Q: The target is the putative RDD family membrane protein YckC from Planococcus, possibly just one domain of it.

Target sequence: MNELTKKRLKAMLIDMAVSSAVSAALEPLVKKKVKTGFVPNVIMPSVVLWGLEAAEIGLAGQTLGQKAMGIKIVTADGGKPTTAQLLKRAMHRDSLSSMSYLKDRKSFEGNGGAVFPHDRYAGTLVKKL

Starting nanobody: QVQLQESGGGLVQPGGSLRLSCAASGDTSRILAVGWYRQAPGHQRELVAVKAGRVDSDYTESVKGRFTISRDNARKMVYLQMNSLKPEDTAVYYCNAIAPGRPSPDPSAYDYWGQGTQVTVSS

Structure prediction before any mutation:
């Protein structure tokens, strides 16, 4: 793995840990209002992960994991991604990009790790700070 | 769609220089990254140089200090300046661009490739 890919992976692990802690804190409340396990076990954790990511990037420009690793998501022109771009990126990351990695790891982390498949779909890239 | 066309390949003596050009056409405003790859006979295509965004360039170790990738957005051109050429640099060189497309589990679905240009460094 190249250096930027390592940083991106570590950042995602940190963000997943934060998201998991938030989801765990909210789980008892959601289960009181929703009787099926699908919503609190699948839908709610995804909403928490994507919502935190969008909020942190929208308010601070970086997630906690990204800040810790010294990386940032930008558009091709260096600007801030829109909420729509972040949602497109997250949806691909958590569905199709996992399959992309198993299918062709070299192509996945190509371009020095700056543009994973979910970045390519969303029109974003990751830069070192 | 993005279309790419390479030029500038040829035959050169060891120690010589070549400049490869890649003309981009179509929906070039959405290009996130550009790159050069090469494929020698009997080998897999390998990354030579990549430029993501406006500032980040990266090179495979064997060409660092000898090759320079650049991008001219106004002219929609990508260049690879190759100096101090060695016989082991002999390959077909491909221009590559990365741009958004339909969602796909195949990471190569976002890649656009030129037809390739032959670079031969005679021993």
């Amino acid at each position: 793995m190249n250096e930027l890919t390592k940083k991106r992976l570590k950042a995602m692990l940190i963000d997943m840990a934060v998201s998991s802690a938030v989801s765990a804190a909210l789980e008892p409340l959601v289960k009181k209002k929703v009787k099926t396990g699908f919503v609190p076990n699948v839908i709610m954790p995804s909403v928490v992960l994507w919502g935190l990511e969008a909020a942190e990037i929208g308010l601070a420009g970086q997630t906690l994991g990204q800040k810790a690793m010294g990386i940032k998501i930008v558009t091709a022109d260096g600007g801030k991604p829109t909420t729509a771009q972040l949602l497109k990126r997250a949806m691909h990351r958590d569905s199709l990009s996992s399959m992309s990695y198993l299918k062709d790891r070299k192509s996945f982390e190509g371009n020095g790790g700056a543009v994973f498949p979910h970045d390519r779909y969303a029109g974003t890239l990751v830069k070192k700070l | 769609q993005v279309q790419l066309q390479e030029s500038g390949g040829g035959l050169v003596q060891p120690g010589g220089s070549l400049r490869l050009s890649c003309a981009a056409s179509g929906d070039t405003s959405r290009i996130l990254a550009v790159g050069w790859y090469r494929q020698a006979p009997g080998h897999q295509r390998e990354l030579v140089a990549v430029k993501a965004g406006r500032v980040d360039s990266d090179y495979t170790e064997s060409v660092k200090g000898r090759f320079t990738i650049s991008r001219d957005n106004a002219r929609k051109m990508v260049y690879l300046q190759m100096n101090s050429l060695k016989p082991e640099d002999t390959a077909v060189y491909y221009c590559n661009a990365i741009a958004p497309g339909r969602p796909s589990p195949d990471p190569s679905a976002y890649d656009y490739w030129g037809q390739g240009t032959q670079v031969t460094v005679s021993s």

How does the nanobody sit?

A: The structures and outcomes here are all computational estimates, not measurements. Numbering runs sequentially along each chain, without an antibody scheme. CDR3 lies against the target's helices, with binder Y110 hydrogen-bonding to target H92 and resting against P117, R120 and Y121. In CDR1, L32 covers target V115, R120, G123 and T124, while CDR2 reaches the target's loops at D77 and N111.

Q: What does A99E/D106N/Y110I do in CDR3?

A: It ranks worse, so the starting design remains the parent. Binder A99 and D106 have only marginal contacts, whereas isoleucine at 110 cannot reproduce tyrosine's hydrogen bond to target H92. That may matter, but the variant cannot be placed reliably, and the swaps cannot be judged separately.

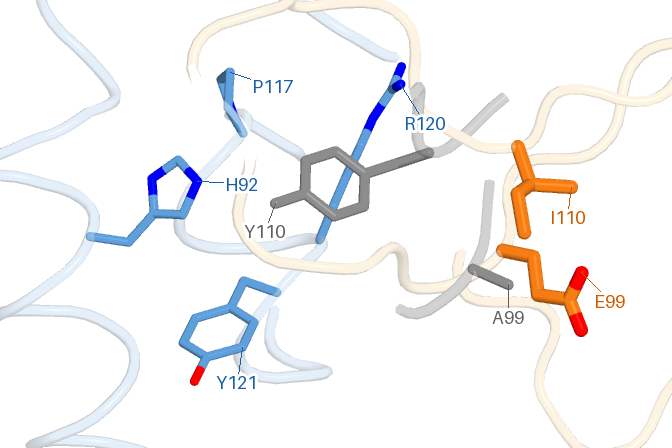
Y110I and A99E near target H92, P117, R120 and Y121, with old side chains gray, new ones orange and target residues blue. Dashes in these pictures mark polar contacts in a single prediction; some don't hold up in repeat predictions, and the text doesn't count them.

Q: And P103F, in the same loop?

A: Predicted binding is greatly improved, and this becomes the parent. Proline lies against target Y121 alone, while phenylalanine also reaches M91, H92 and L96. The larger ring probably buries more of this mostly hydrophobic patch, outweighing a lost backbone hydrogen bond between binder P105 and target S100.

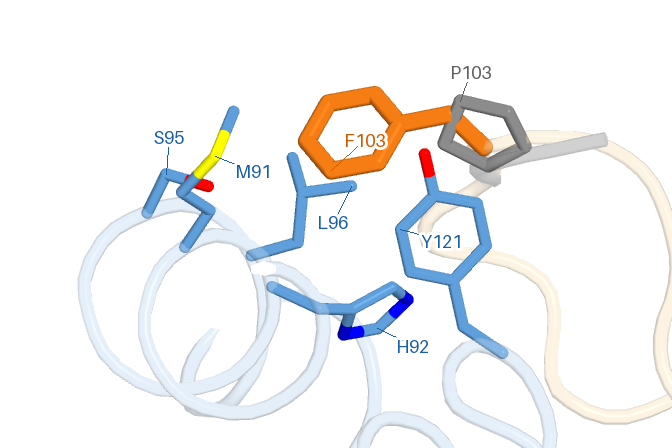
P103F with target M91, H92, L96 and Y121.

Q: What about D111L, near the end of CDR3?

A: Predicted affinity decreases sharply, and the swap is dropped. Aspartate grazes target S107, and leucine grazes both S107 and R120. Those faint contacts explain little, though a hydrocarbon side chain may be a poor neighbor for a serine and an arginine.

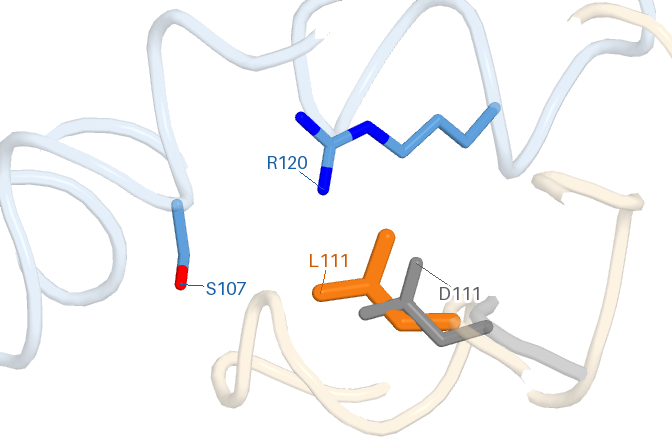
D111L with target S107 and R120.

Q: How does L32D fare in CDR1?

A: It ranks far worse than the parent. Leucine nestles among target A76, V115, R120, G123 and T124, whereas the aspartate variant has no dependable binding mode. Even with an arginine nearby, this spot seems to prefer nonpolar bulk to a charge that is costly to strip of water.

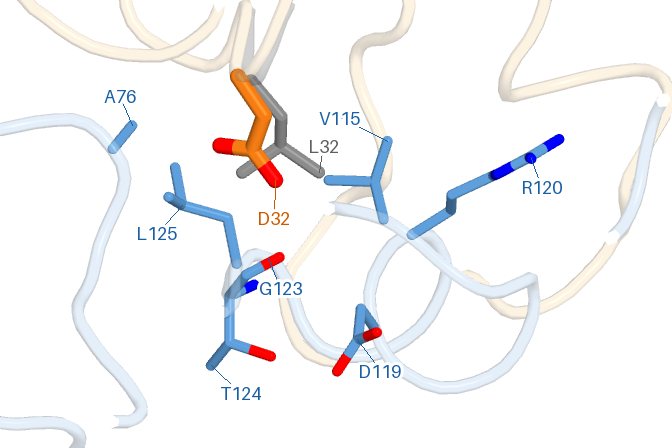
L32D, laid onto the earlier design's pose, with target A76, V115, R120, G123 and T124.

Q: What happens with Y110Q in CDR3?

A: The modelled interface deteriorates, so tyrosine stays. Its hydrogen bond to target H92 and packing against R120 and Y121 give way to a backbone hydrogen bond to R120. Binder L32 also loses packing. New salt bridges, from binder R54 to target D77 and binder D111 to target R120, apparently cannot make up for the ring.

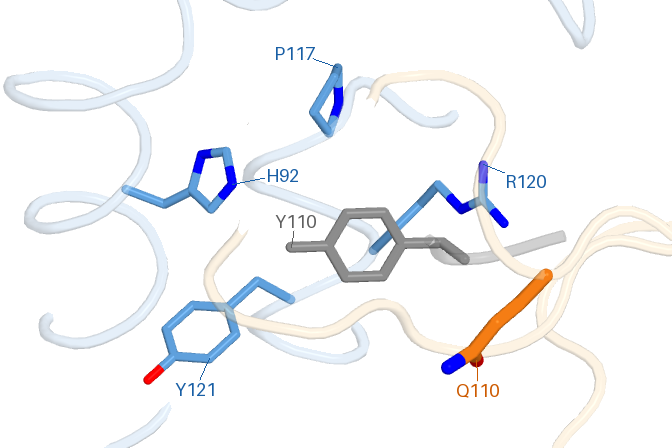
Y110Q with target H92, P117, R120 and Y121.

Q: And I31T in CDR1?

A: Predicted binding is reduced, and the parent is kept. Both side chains merely brush target A76, so the contacts do not explain the result.

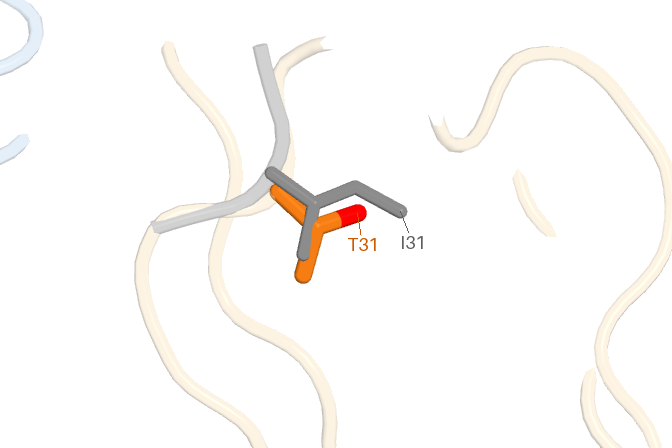
I31T, with no target residue close enough to be drawn.

Q: What does R54N/R102K/D111Q do across CDR2 and CDR3?

A: Predicted affinity increases, and all three swaps carry forward. Where arginine only skims the target, N54 hydrogen-bonds to D77 and pairs backbones with A76. Binder Q111 bonds to the backbone of target S107 and lies against R120, while K102 remains peripheral. Binder V34 and Q44 gain hydrogen bonds to target N111 and K106, respectively, though binder L32 loses packing. The new amides plausibly suit these polar sites, but no swap can be credited alone.

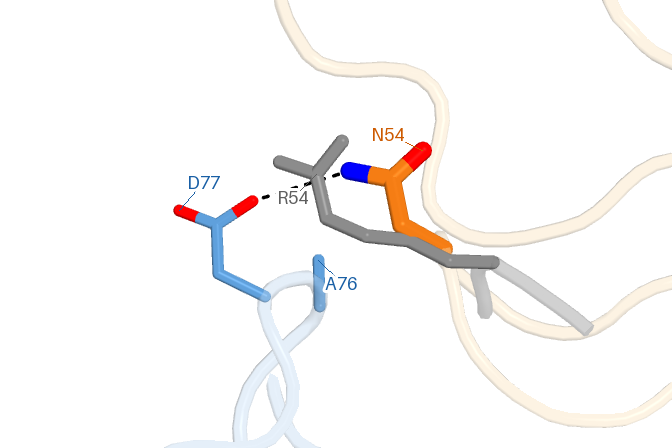
R54N with target A76 and D77.

Q: How about V55H in CDR2?

A: This variant ranks worse and is set aside. Valine sits lightly by target G78 and L125, and histidine instead grazes K127. Binder A52 loses contact with target L125, and the hydrogen bonds from binder V34 and Q44 disappear, suggesting that the larger side chain shifts the fit.

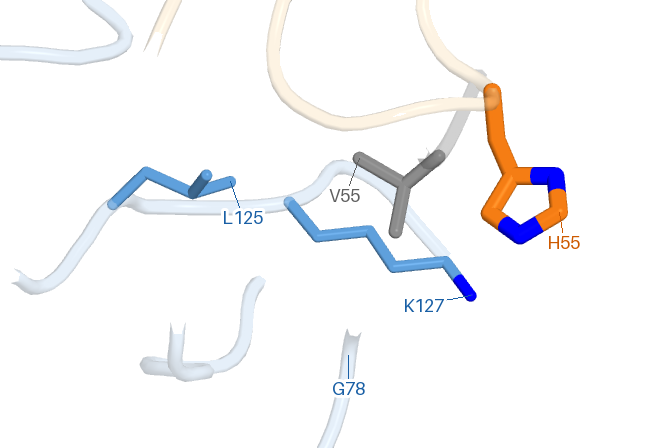
V55H with target G78, L125 and K127.

Q: What of L32G/A52R/F103Y, spanning all three CDRs?

A: Predicted binding is greatly reduced, leaving the parent in place. The swaps remove the leucine beside target G123, put a long charged chain where alanine meets target L125, and add a hydroxyl to the ring by target M91 and L96. Any could be harmful, but the variant's placement is too uncertain to tell.

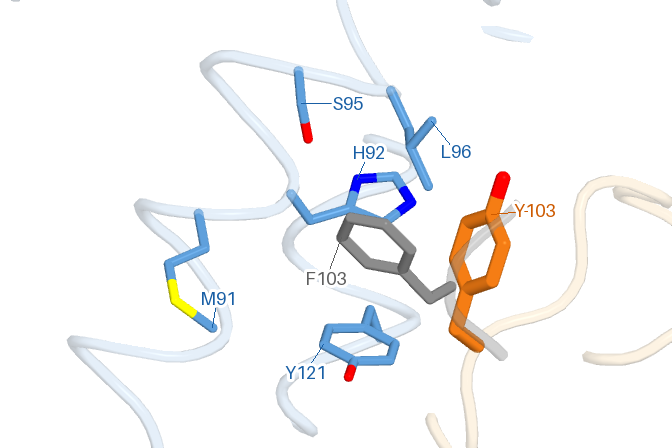
F103Y with target M91, H92, L96 and Y121.

Q: And A52F/K102Y/S104D, in CDR2 and CDR3?

A: The modelled interface deteriorates markedly, and none is kept. Binder F52 extends alanine's contact with target L125 to N111 and A114, Y102 stays marginal, and D104 retains serine's backbone hydrogen bond to target H92. The contacts reveal no clear cause, but broader contact evidently does not ensure a better prediction.

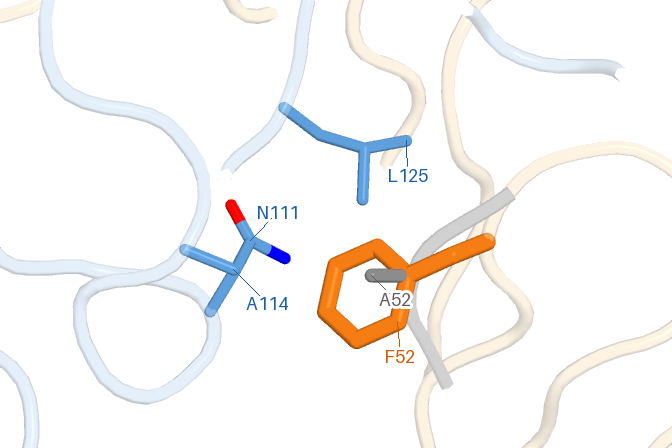
A52F with target N111, A114 and L125.

Q: How does V55L compare with the parent?

A: It ranks worse, so valine remains. Leucine leans on target K127, but binder A33 and V34 lose their hold on target N111, and binder A52 leaves target L125. The resemblance to histidine's effect suggests that extra size here disturbs other contacts.

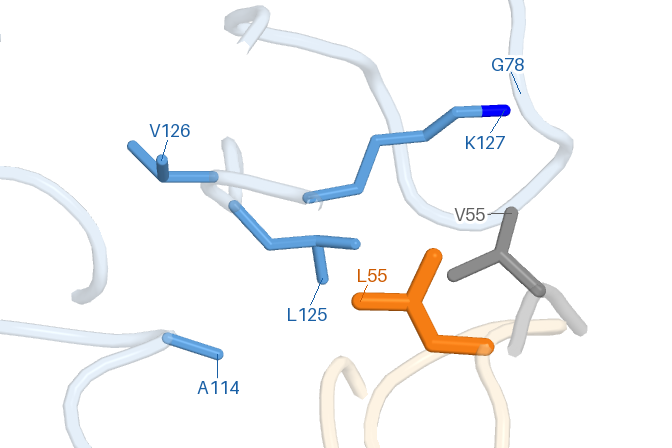
V55L with target G78, L125 and K127.

Q: What does P100Q do in CDR3?

A: It is predicted to stabilize the complex substantially, and it becomes the parent. Proline hardly reaches target R120, whereas glutamine hydrogen-bonds to the backbone of Y121 and lies against G123. The backbone of binder S104 gains a bond to target R120, although binder F103 loses target L96. Glutamine's reach and amide probably suit this exposed backbone, and removing proline may let the loop settle differently.

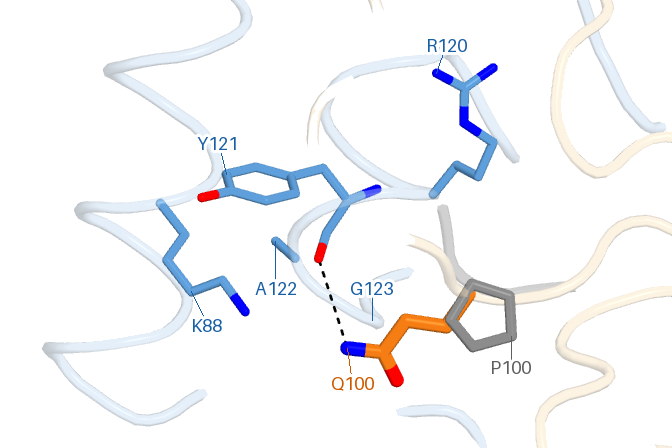
P100Q with target R120, Y121, A122 and G123.

Q: And Q100P/F103P/S104D, within that loop?

A: Predicted affinity decreases steeply, and the parent stands. Binder position 100 loses its hydrogen bond to target Y121, position 103 no longer meets target H92, and position 104 loses its backbone bond to target R120. Restoring both prolines plausibly undoes the earlier gains, though the aspartate may contribute.

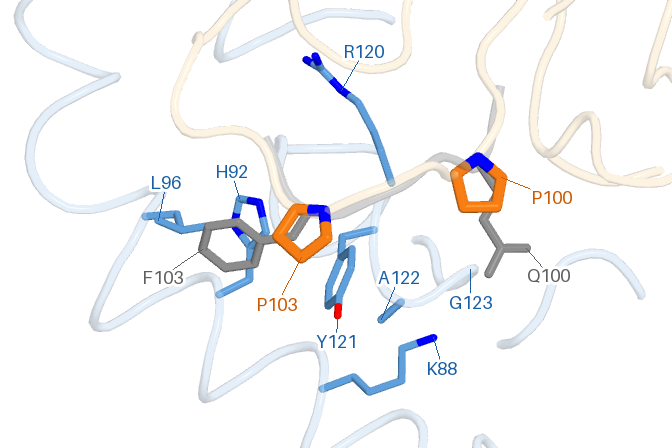
Q100P and F103P with target H92, L96, R120, Y121 and G123.

Q: What about D106S, also in CDR3?

A: Predicted binding is essentially unchanged, and the parent keeps aspartate. Both residues hydrogen-bond to target R120 through their own backbone, which probably explains why the charge is dispensable.

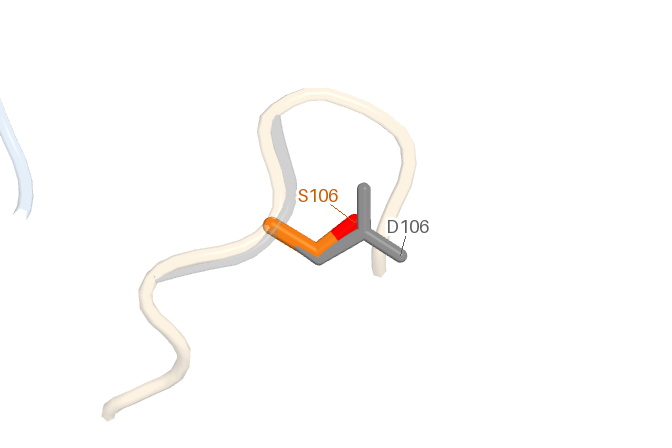
D106S, with no target residue near enough to be shown.

Q: How does G35N/K102Y/Q111Y fare, in CDR1 and CDR3?

A: It is predicted to destabilize the complex considerably and is not adopted. Binder N35, like glycine, only skims target N111, and Y102 has no lasting contact. Binder Y111 trades glutamine's bond to the backbone of target S107 for one to R120, and the hydrogen bonds from binder V34 and Q44 vanish. Added bulk may displace the binder, but no single swap is isolated.

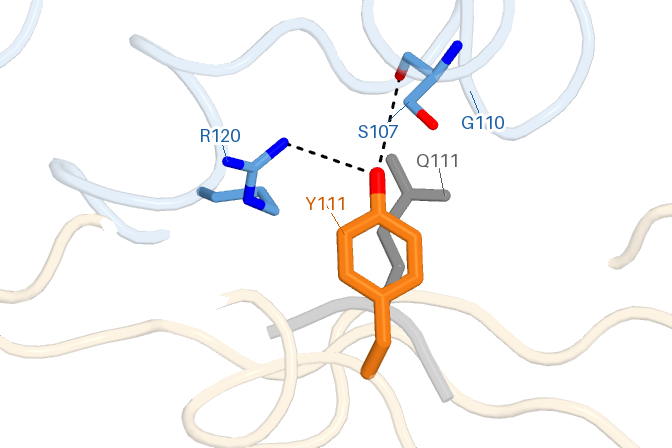
Q111Y with target S107, G110 and R120.

Q: Which design is best overall?

A: The one carrying R54N/P100Q/R102K/P103F/D111Q. It ranks far better than the start and has a confidently predicted interface, though whether it really binds is unknown.

Its sequence: QVQLQESGGGLVQPGGSLRLSCAASGDTSRILAVGWYRQAPGHQRELVAVKAGNVDSDYTESVKGRFTISRDNARKMVYLQMNSLKPEDTAVYYCNAIAQGKFSPDPSAYQYWGQGTQVTVSS

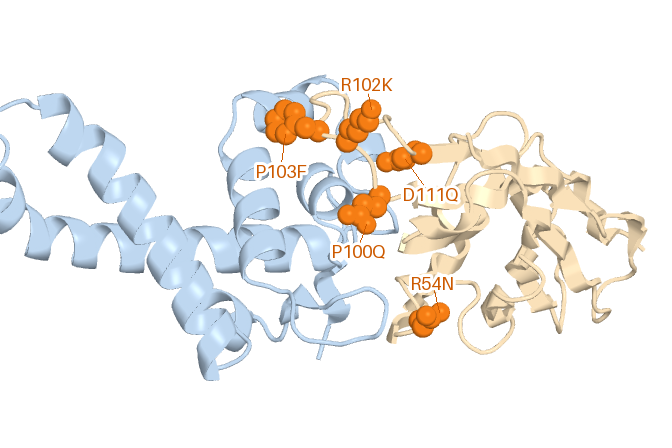
The whole final complex, with the target pale blue, the binder pale orange and side chains that differ from the start as orange spheres.

Q: What does this target want from a binder?

A: The predictions favor a CDR3 that wraps target R120 in backbone hydrogen bonds, through binder G101, S104, D106 and A109, with I98 and Y110 packed alongside. The best-supported side chains are phenylalanine at 103, against target H92 and Y121, and glutamine at 100, reaching the backbone of target Y121. They also favor keeping nonpolar L32, aromatic Y110, compact V55 and, for unclear reasons, I31.

Around the edge, binder N54 and Q111 offer amides to target D77 and S107, though their support comes from a combined variant. Binder A33, V34 and V50 hold target N111, and binder D58 forms a salt bridge with target K128. Position 106 accepts aspartate or serine.

The predictions argue against aspartate at 32, histidine or leucine at 55, glutamine at 110, leucine at 111 and proline at 100 or 103. Bulky residues at 52 and tyrosine at 102 or 111 also warrant caution, although they appear only alongside other swaps.